Biochemist: Subtilisin inhibitor 1 from Pentapetalae offers a nanobody a mixed surface: exposed strand backbone, greasy patches, and charges of both signs. How do we satisfy the polar groups while burying the hydrocarbon?

The target sequence is: MAENQETKLSQQHPPESNPSLLPSAKTTWPELVGLTAEEAERKIKEDFPRAEIQVILPDCFVTMDFKQDRVRLYVDGFGKVARIPRIG

The starting nanobody is: QVQLQESGGGLVQAGSSLRLACAATGSTSSIYSMGWYRQAPGKQRGMVAIITSDGSTIYADSVKGRFTISRDNAKNTVYLQMNSLKPEDTATYYCHAGTDDPVGDLMRWKTYWGQGTQVTVSS

Co-folded model of the target and the binder:
């Protein structure tokens, strides 16, 4: 009675993520509060070039998920960053 | 809906202190952050200090060491203690609140402003 199934050890494995493409150790940008979204985006991209910036205007809806490459910029009615930007 | 009412402004001499208060009413359980901005004539409104629901604080460089933001959660009120006031601190000070309002599986971001309170610091 054979319980063993053929196991293929030569699995095609997706390439590991390049560590240089991961976000830096920095995960929050408190110093950007009060800047315009454009200024804040430029500064975040200096620290995290692959960041996907999502600008959140007043009265807009956001999902309650988490993404490692996303930084949301919540702005007030003057277009100024109104809460600490963070990965998520 | 959130309504914000500022108080505590006035005319003082340089070197004096003032304490501003901002009381929030309405749907206050959704408040994520409250803070103070200021605007002098001919200038853009700028952040002075913000306190978030977890107690984290942020200050503009020009006020660090002189101003302190604090929160009384029982009264839904934030305070700005302004010490060592300078003529450069003269401005209208506006209370600001940001809210996270859950709607189904989503969150709605909203912001609110008070009407402002005048602070004038004479030399």
């Amino acid at each position: 009675m054979a319980e063993n199934q053929e196991t293929k050890l030569s699995q095609q494995h997706p390439p590991e993520s390049n560590p240089s493409l991961l976000p830096s150790a920095k995960t929050t940008w408190p110093e950007l509060v009060g800047l315009t979204a454009e200024e804040a985006e430029r500064k975040i991209k200096e620290d995290f070039p692959r960041a996907e910036i999502q600008v959140i205007l007043p009265d807009c809806f956001v999902t309650m998920d988490f993404k490692q490459d996303r930084v949301r910029l919540y702005v007030d009615g003057f277009g100024k960053v109104a809460r600490i930007p963070r990965i998520g | 809906q959130v309504q914000l009412q500022e108080s505590g402004g006035g005319l003082v001499q340089a070197g004096s202190s003032l304490r501003l208060a901002c009381a929030a009413t309405g749907s206050t359980s959704s408040i994520y952050s409250m803070g103070w901005y200021r605007q002098a004539p001919g200038k853009q409104r700028g952040m002075v200090a913000i306190i978030t629901s977890d107690g984290s604080t942020i200050y503009a460089d020009s006020v660090k060491g002189r101003f302190t933001i604090s929160r009384d959660n029982a009264k839904n009120t934030v305070y700005l203690q302004m010490n060592s006031l300078k003529p450069e601190d003269t401005a209208t000070y506006y209370c600001h609140a940001g809210t996270d309002d859950p709607v189904g599986d989503l969150m709605r971001w909203k912001t609110y402003w008070g009407q402002g309170t005048q602070v004038t610091v004479s030399s």

Structural biologist: Every structure and binding effect here is computed, not measured. Numbering runs sequentially along each chain, without an antibody scheme. Edits are always in the binder, and each step is compared with the reference, the best design so far.

Biochemist: Take W109F+T111S, in CDR3. W109 lies against target I56, Y74, A82 and R83, pairs backbones with D59 and C60, and hydrogen-bonds to the V75 backbone. T111 grazes P58 and V75 through G77. Would the grip loosen?

Structural biologist: Yes, the predicted grip loosens greatly. F109 keeps the backbone pairing but shifts toward target L57 and P58, losing the V75 bond, while S111 only brushes D76 and A82. Both edits remove bulk, and either could be responsible.

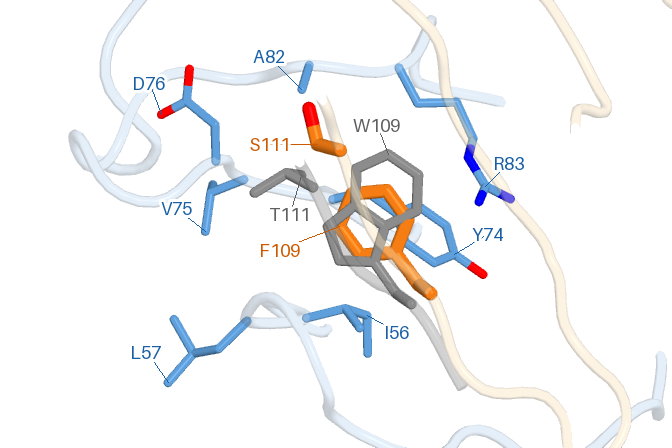
W109F+T111S near target I56, Y74, V75 and D76, with old side chains gray, new ones orange and target residues blue. Only one of the repeated predictions is pictured each time, with dashes for its possible hydrogen bonds; the description keeps to bonds found in a majority of the models.

Biochemist: Y32 in CDR1 rests on target R83, and D100 in CDR3 forms a salt bridge with it. Suppose I claim Y32G+D100N binds better.

Structural biologist: I disagree; it is predicted to bind far worse. G32 makes no lasting contact, and N100 only skims target Y74 and R83. Removing both packing and a countercharge from that arginine probably explains it.

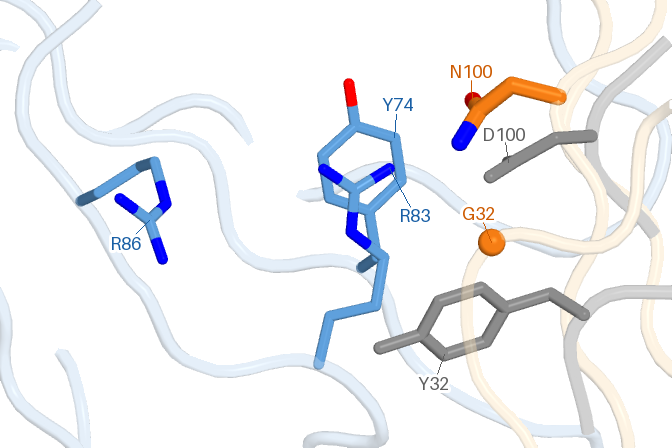
Y32G+D100N with target Y74, R83 and R86.

Biochemist: Is I50T+R108H favourable? I50 in CDR2 grazes target V33 and A82; R108 in CDR3 lies on F61 and salt-bridges D59.

Structural biologist: It is predicted to be neutral, so the reference stays. T50 still grazes target V33. H108 keeps both partners and hydrogen-bonds to D59, which may substitute for the salt bridge.

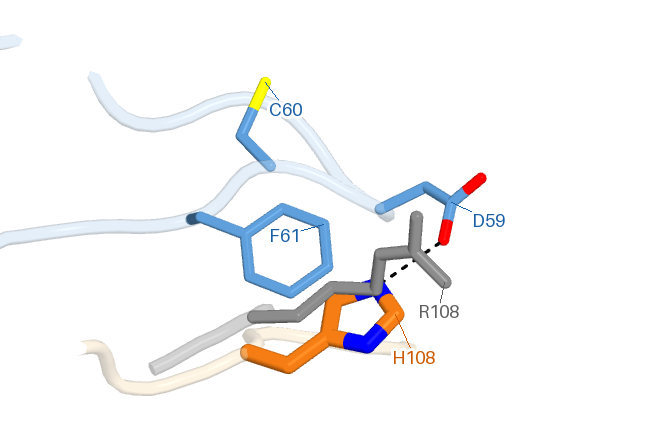
R108H with target D59, C60 and F61.

Biochemist: S33 in CDR1 brushes target A82, and V103 in CDR3 sits on F61. Which way would S33P+V103A move binding?

Structural biologist: Downward, in the prediction. P33 reaches target R83 and A103 still meets F61, but binder Y32 loses R83 and R108 loses its salt bridge. Proline may distort CDR1, or alanine may cover F61 less well.

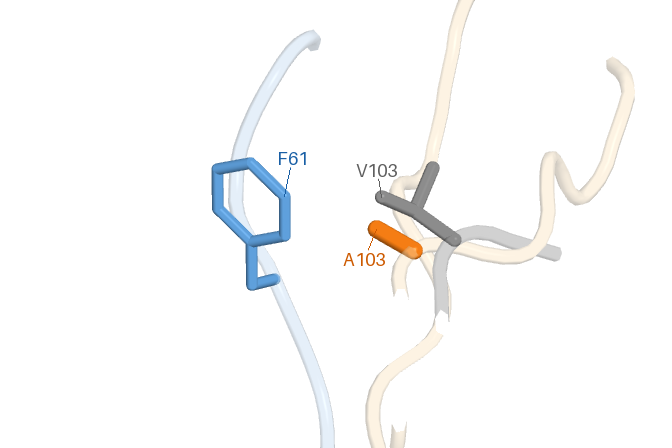
V103A with target F61.

Biochemist: L106 in CDR3 spans target F61, V62 and T63, while T111 touches lightly around D76. Tell me if L106V+T111S compromises binding.

Structural biologist: Yes, predicted binding suffers badly. The shorter V106 misses target T63, S111 has no stable contact, and binder W109 loses its bond to V75. Trimming both sides of W109 may unsettle the loop.

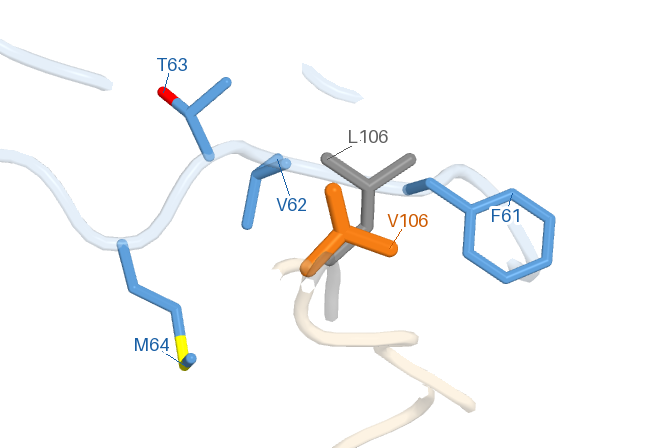
L106V with target F61, V62, T63 and M64.

Biochemist: S56 in CDR2 has no lasting contact. M107 in CDR3 pairs backbones with target V62 and leans on M64. Would S56T+M107L lose grip?

Structural biologist: No, the predicted grip tightens, and this becomes the reference. L107 keeps the same contacts, and T56 brushes target I84. The added methyl or the less flexible leucine could help, though the contacts change too little to say.

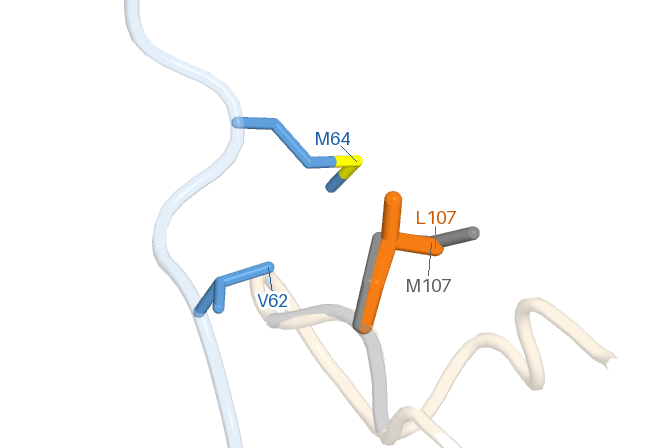
M107L with target V62 and M64.

Biochemist: L107 holds target V62 and M64, and R108 now lies along D59 and F61 without its salt bridge. My claim is that L107N+R108S binds better.

Structural biologist: I disagree; the prediction is far worse. N107 retains its contacts, but S108 loses target D59. Small polar groups probably cover the greasy surface of F61 and M64 poorly.

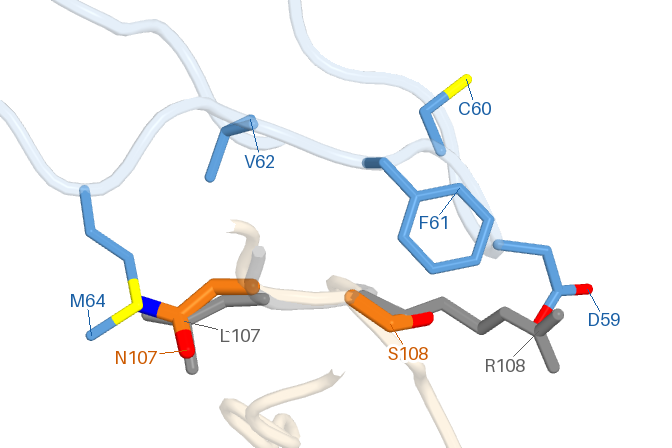
L107N+R108S with target D59, F61, V62 and M64.

Biochemist: Is D100R+G104D favourable? D100 pairs with target R83, and G104 in CDR3 just reaches M64.

Structural biologist: No, it is predicted to be strongly unfavourable. No reliable binding arrangement emerges, so I can't describe new contacts. Repulsion between R100 and target R83 is plausible, as is strain from replacing a loop glycine.

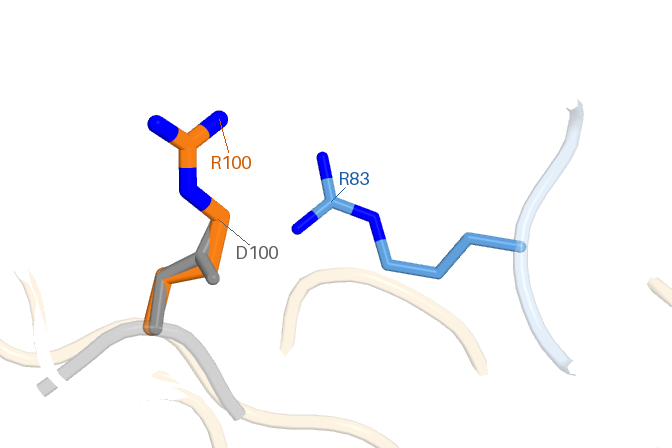
D100R with target R83.

Biochemist: Where would D100Q+R108I take binding? It alters the salt bridge to target R83 and the residue covering D59 and F61.

Structural biologist: The computed direction is downward. Q100 hydrogen-bonds to target Y74 and R83, and I108 keeps both neighbours. Each edit removes a charge opposite to its partner's, and neutral contacts may not repay that.

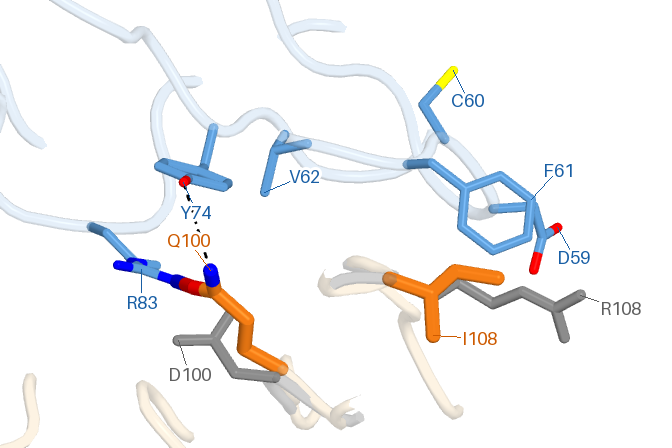
D100Q+R108I with target D59, F61, Y74 and R83.

Biochemist: Does L106V+T111P compromise binding? L106 covers target F61 through T63, and T111 skims P58, V75 and D76.

Structural biologist: Yes, predicted binding is weaker. P111 settles against target P58, but V106 again misses T63. That recurring loss suggests leucine's reach matters, although L106V never appears alone here.

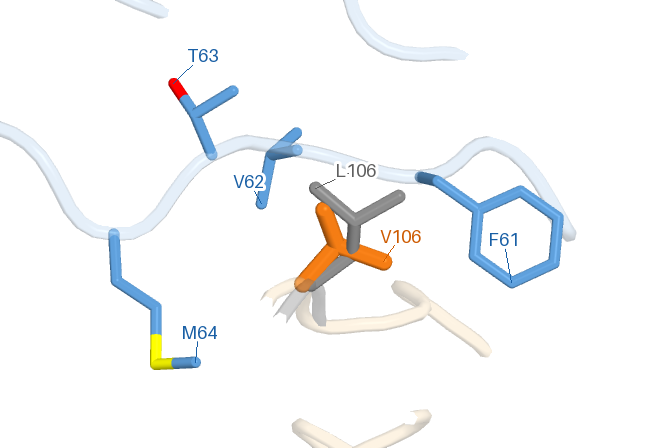
L106V with target F61, V62, T63 and M64.

Biochemist: Y32 lies on target R83; L107 pairs with V62 and touches M64. Would Y32F+L107T loosen the grip?

Structural biologist: Yes, it is predicted to loosen. Both new residues keep the old partners, so the contacts don't explain it. Threonine's hydroxyl may suit target M64 poorly, but Y32F could contribute.

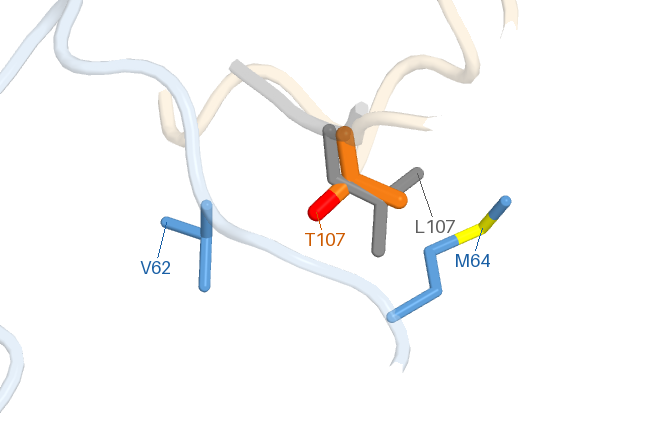
L107T with target V62 and M64.

Biochemist: I58 in CDR2 meets target V33 and I84, and R108 covers D59 and F61. Do you agree that I58K+R108L binds better?

Structural biologist: No, it is predicted to bind worse. K58 turns to target P30 and E31, leaving its hydrophobic partners. L108 adds C60 but offers D59 no polar group. Either change could be costly.

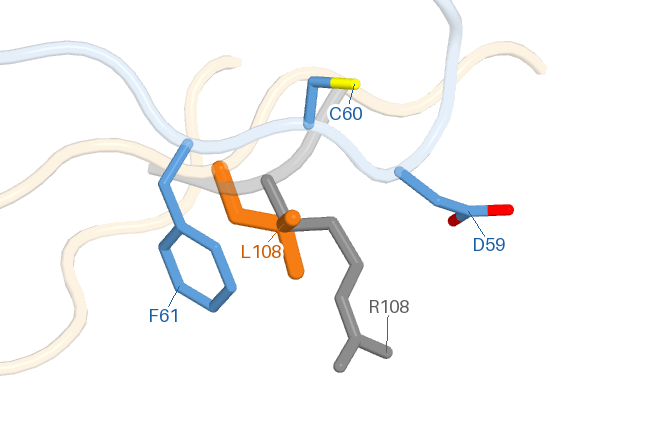
R108L with target D59, C60 and F61.

Biochemist: Is I58F+R108K favourable, with the same starting contacts: target V33 and I84 for I58, D59 and F61 for R108?

Structural biologist: No, it is predicted to be unfavourable. F58 touches target P30, E31 and V33 but loses I84. K108 keeps both the charge and the partners. Perhaps the flat groups of arginine and histidine suit F61 better, though I58F confounds that.

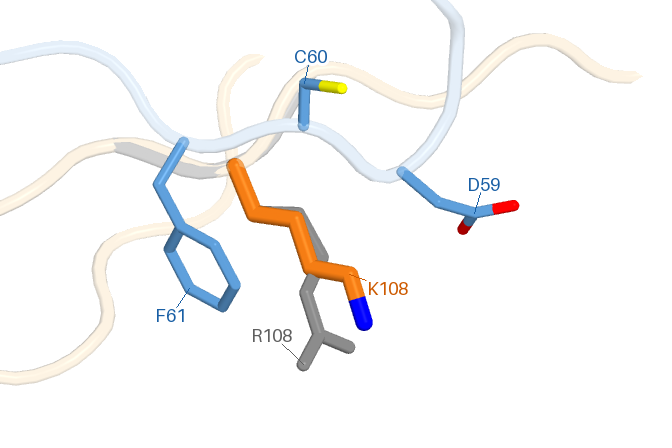
R108K with target D59, C60 and F61.

Biochemist: Y32 rests against target R83. Which way does Y32V alone move binding?

Structural biologist: Upward, by prediction, giving a new reference. V32 still touches target R83, so the aromatic ring is dispensable. A compact hydrophobic group may fit the arginine's stem better, though the contacts don't reveal why.

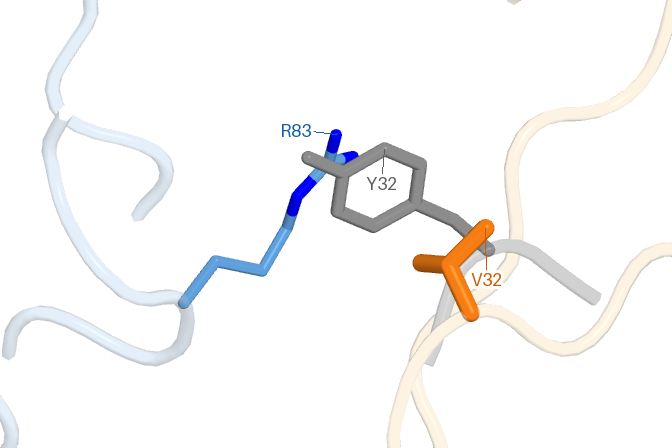
Y32V with target R83.

Biochemist: H96, at the base of CDR3, grazes target D76 and A82. W109 sits among I56, Y74, A82 and R83, bonded to the V75 backbone. Does H96Y+W109F compromise binding?

Structural biologist: No, predicted binding is about unchanged, and the reference stays. Y96 brushes target A82. F109 loses the V75 bond but keeps its backbone pairing and contacts I56 through P58, Y74 and V75. Phenylalanine can apparently serve, which casts suspicion on T111S in the first step, though the backgrounds differ.

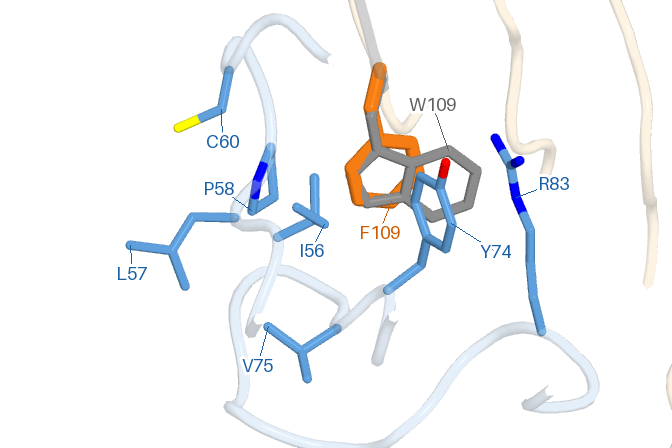
W109F with target I56, L57, P58, Y74 and V75.

Biochemist: Would L107Y+W109Y lose grip? L107 leans on target M64, and W109 occupies that site beside I56 and Y74.

Structural biologist: No, the predicted grip is about the same, so neither edit is kept. Y107 still meets target M64. Y109 hydrogen-bonds to the V75 backbone and adds L57 and P58. Both retain their backbone pairing, which may explain the tolerance.

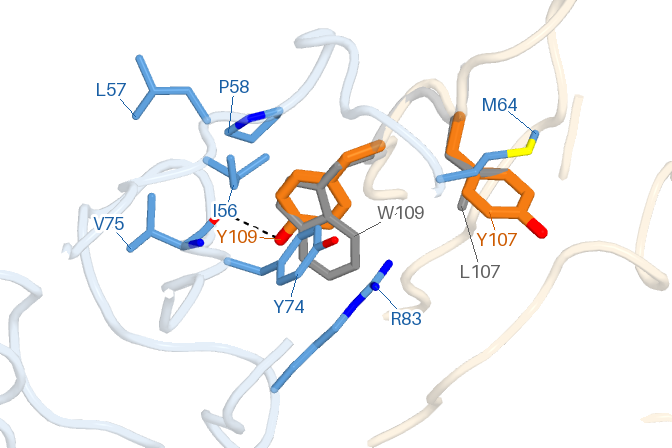
L107Y+W109Y with target I56, M64, Y74 and V75.

Biochemist: S33 grazes target A82 and R83, and T52 in CDR2 grazes I84. Suppose I claim S33T+T52E binds better.

Structural biologist: I agree; it is predicted to, and it becomes the reference. T33 rests on target R83. E52 lies against I84, hydrogen-bonds to its backbone and salt-bridges R86. Glutamate's reach and charge are a likely reason, although T33 may share the credit.

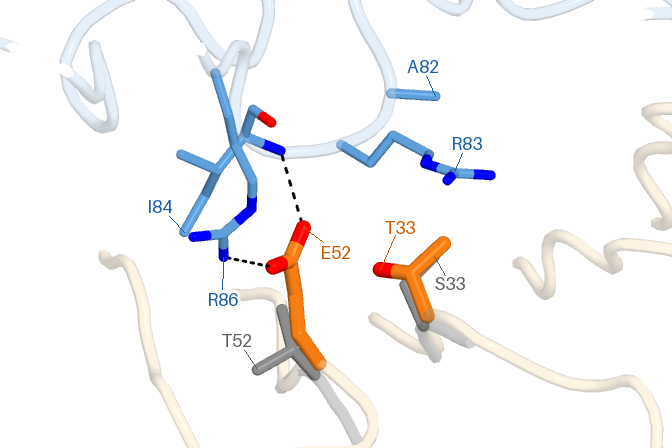
S33T+T52E with target A82, R83, I84 and R86.

Biochemist: Binder T56 now contacts target I84, and binder I58 meets P30 and I84. Is T56V+I58L favourable?

Structural biologist: It is predicted to be neutral and isn't kept. V56 only skims target I84, while L58 trades I84 for V33. One hydrophobic contact seems to replace another.

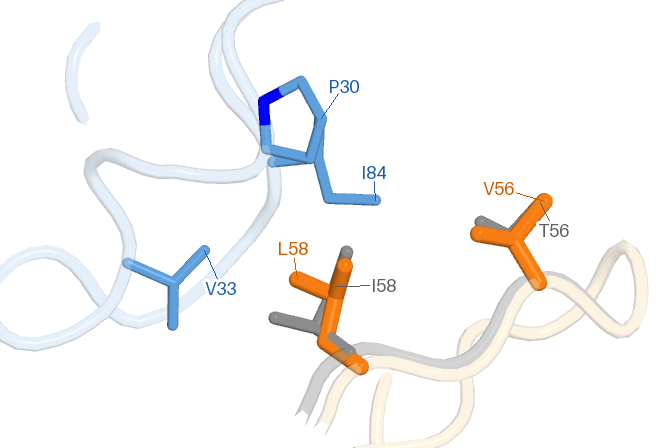
T56V+I58L with target P30, V33 and I84.

Biochemist: I58 touches target P30 and I84; L107 pairs with V62 and covers M64. Which way would I58Y+L107G move binding?

Structural biologist: Predicted binding stays about level, and so does the reference. Y58 meets target P30 and E31, and binder I50 picks up I84. G107 loses M64 but keeps the V62 backbone bond, suggesting that this bond matters more than the side chain. Binder D100 also loses its salt bridge, so that pairing isn't always essential.

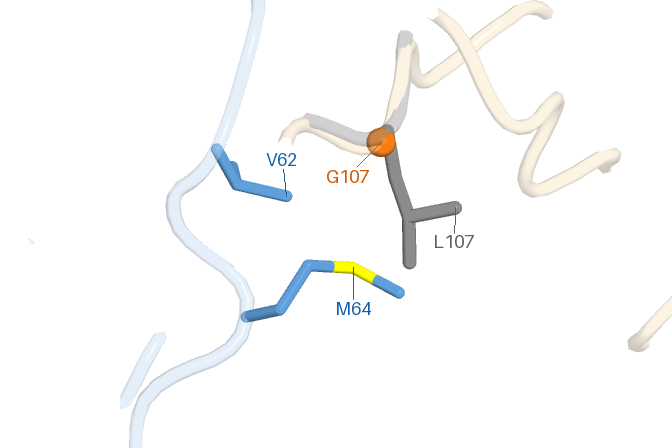
L107G with target V62 and M64.

Biochemist: Which design comes out best overall?

Structural biologist: The one carrying Y32V+S33T+T52E+S56T+M107L. It is predicted to bind far better than the start, with a confidently modelled interface.

Its sequence is: QVQLQESGGGLVQAGSSLRLACAATGSTSSIVTMGWYRQAPGKQRGMVAIIESDGTTIYADSVKGRFTISRDNAKNTVYLQMNSLKPEDTATYYCHAGTDDPVGDLLRWKTYWGQGTQVTVSS

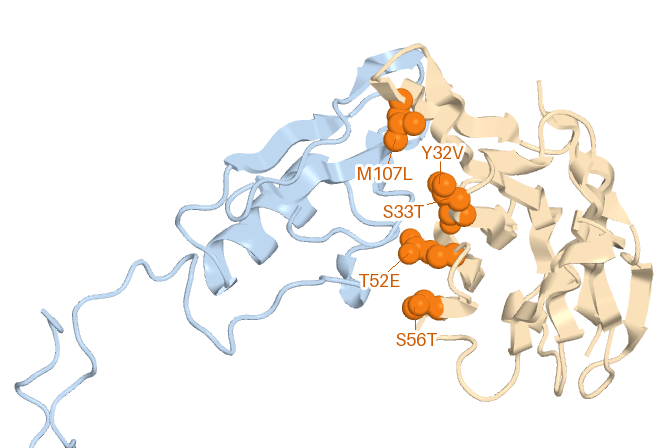
The final complex, with the target pale blue, the binder pale orange and side chains that differ from the start as orange spheres.

Biochemist: So what does this target want from a binder?

Structural biologist: The predictions favour a CDR3 that pairs backbones with the target, through binder 107 to V62 and binder 109 to D59 and C60. Position 109 suits an aromatic ring, with tryptophan retained and phenylalanine or tyrosine tolerated in some combinations. Binder V103, L106 and L107 supply hydrophobic cover for target F61 through M64, while arginine, or perhaps histidine, suits 108 beside D59.

The target's arginines favour acidic partners, binder D100 for R83 and E52 for R86, with compact V32 and T33 against R83. Binder I50, T56 and I58 cover the patch formed by target P30, V33 and I84. Framework R45 and W113 rest on target F78 throughout the start and final models.

The predictions caution against removing or reversing the charge at binder 100, shortening L106, replacing T111 with serine, putting asparagine or threonine at 107, and putting serine or aliphatic residues at 108. Those warnings all come from paired edits, so the blame on any single residue remains an inference.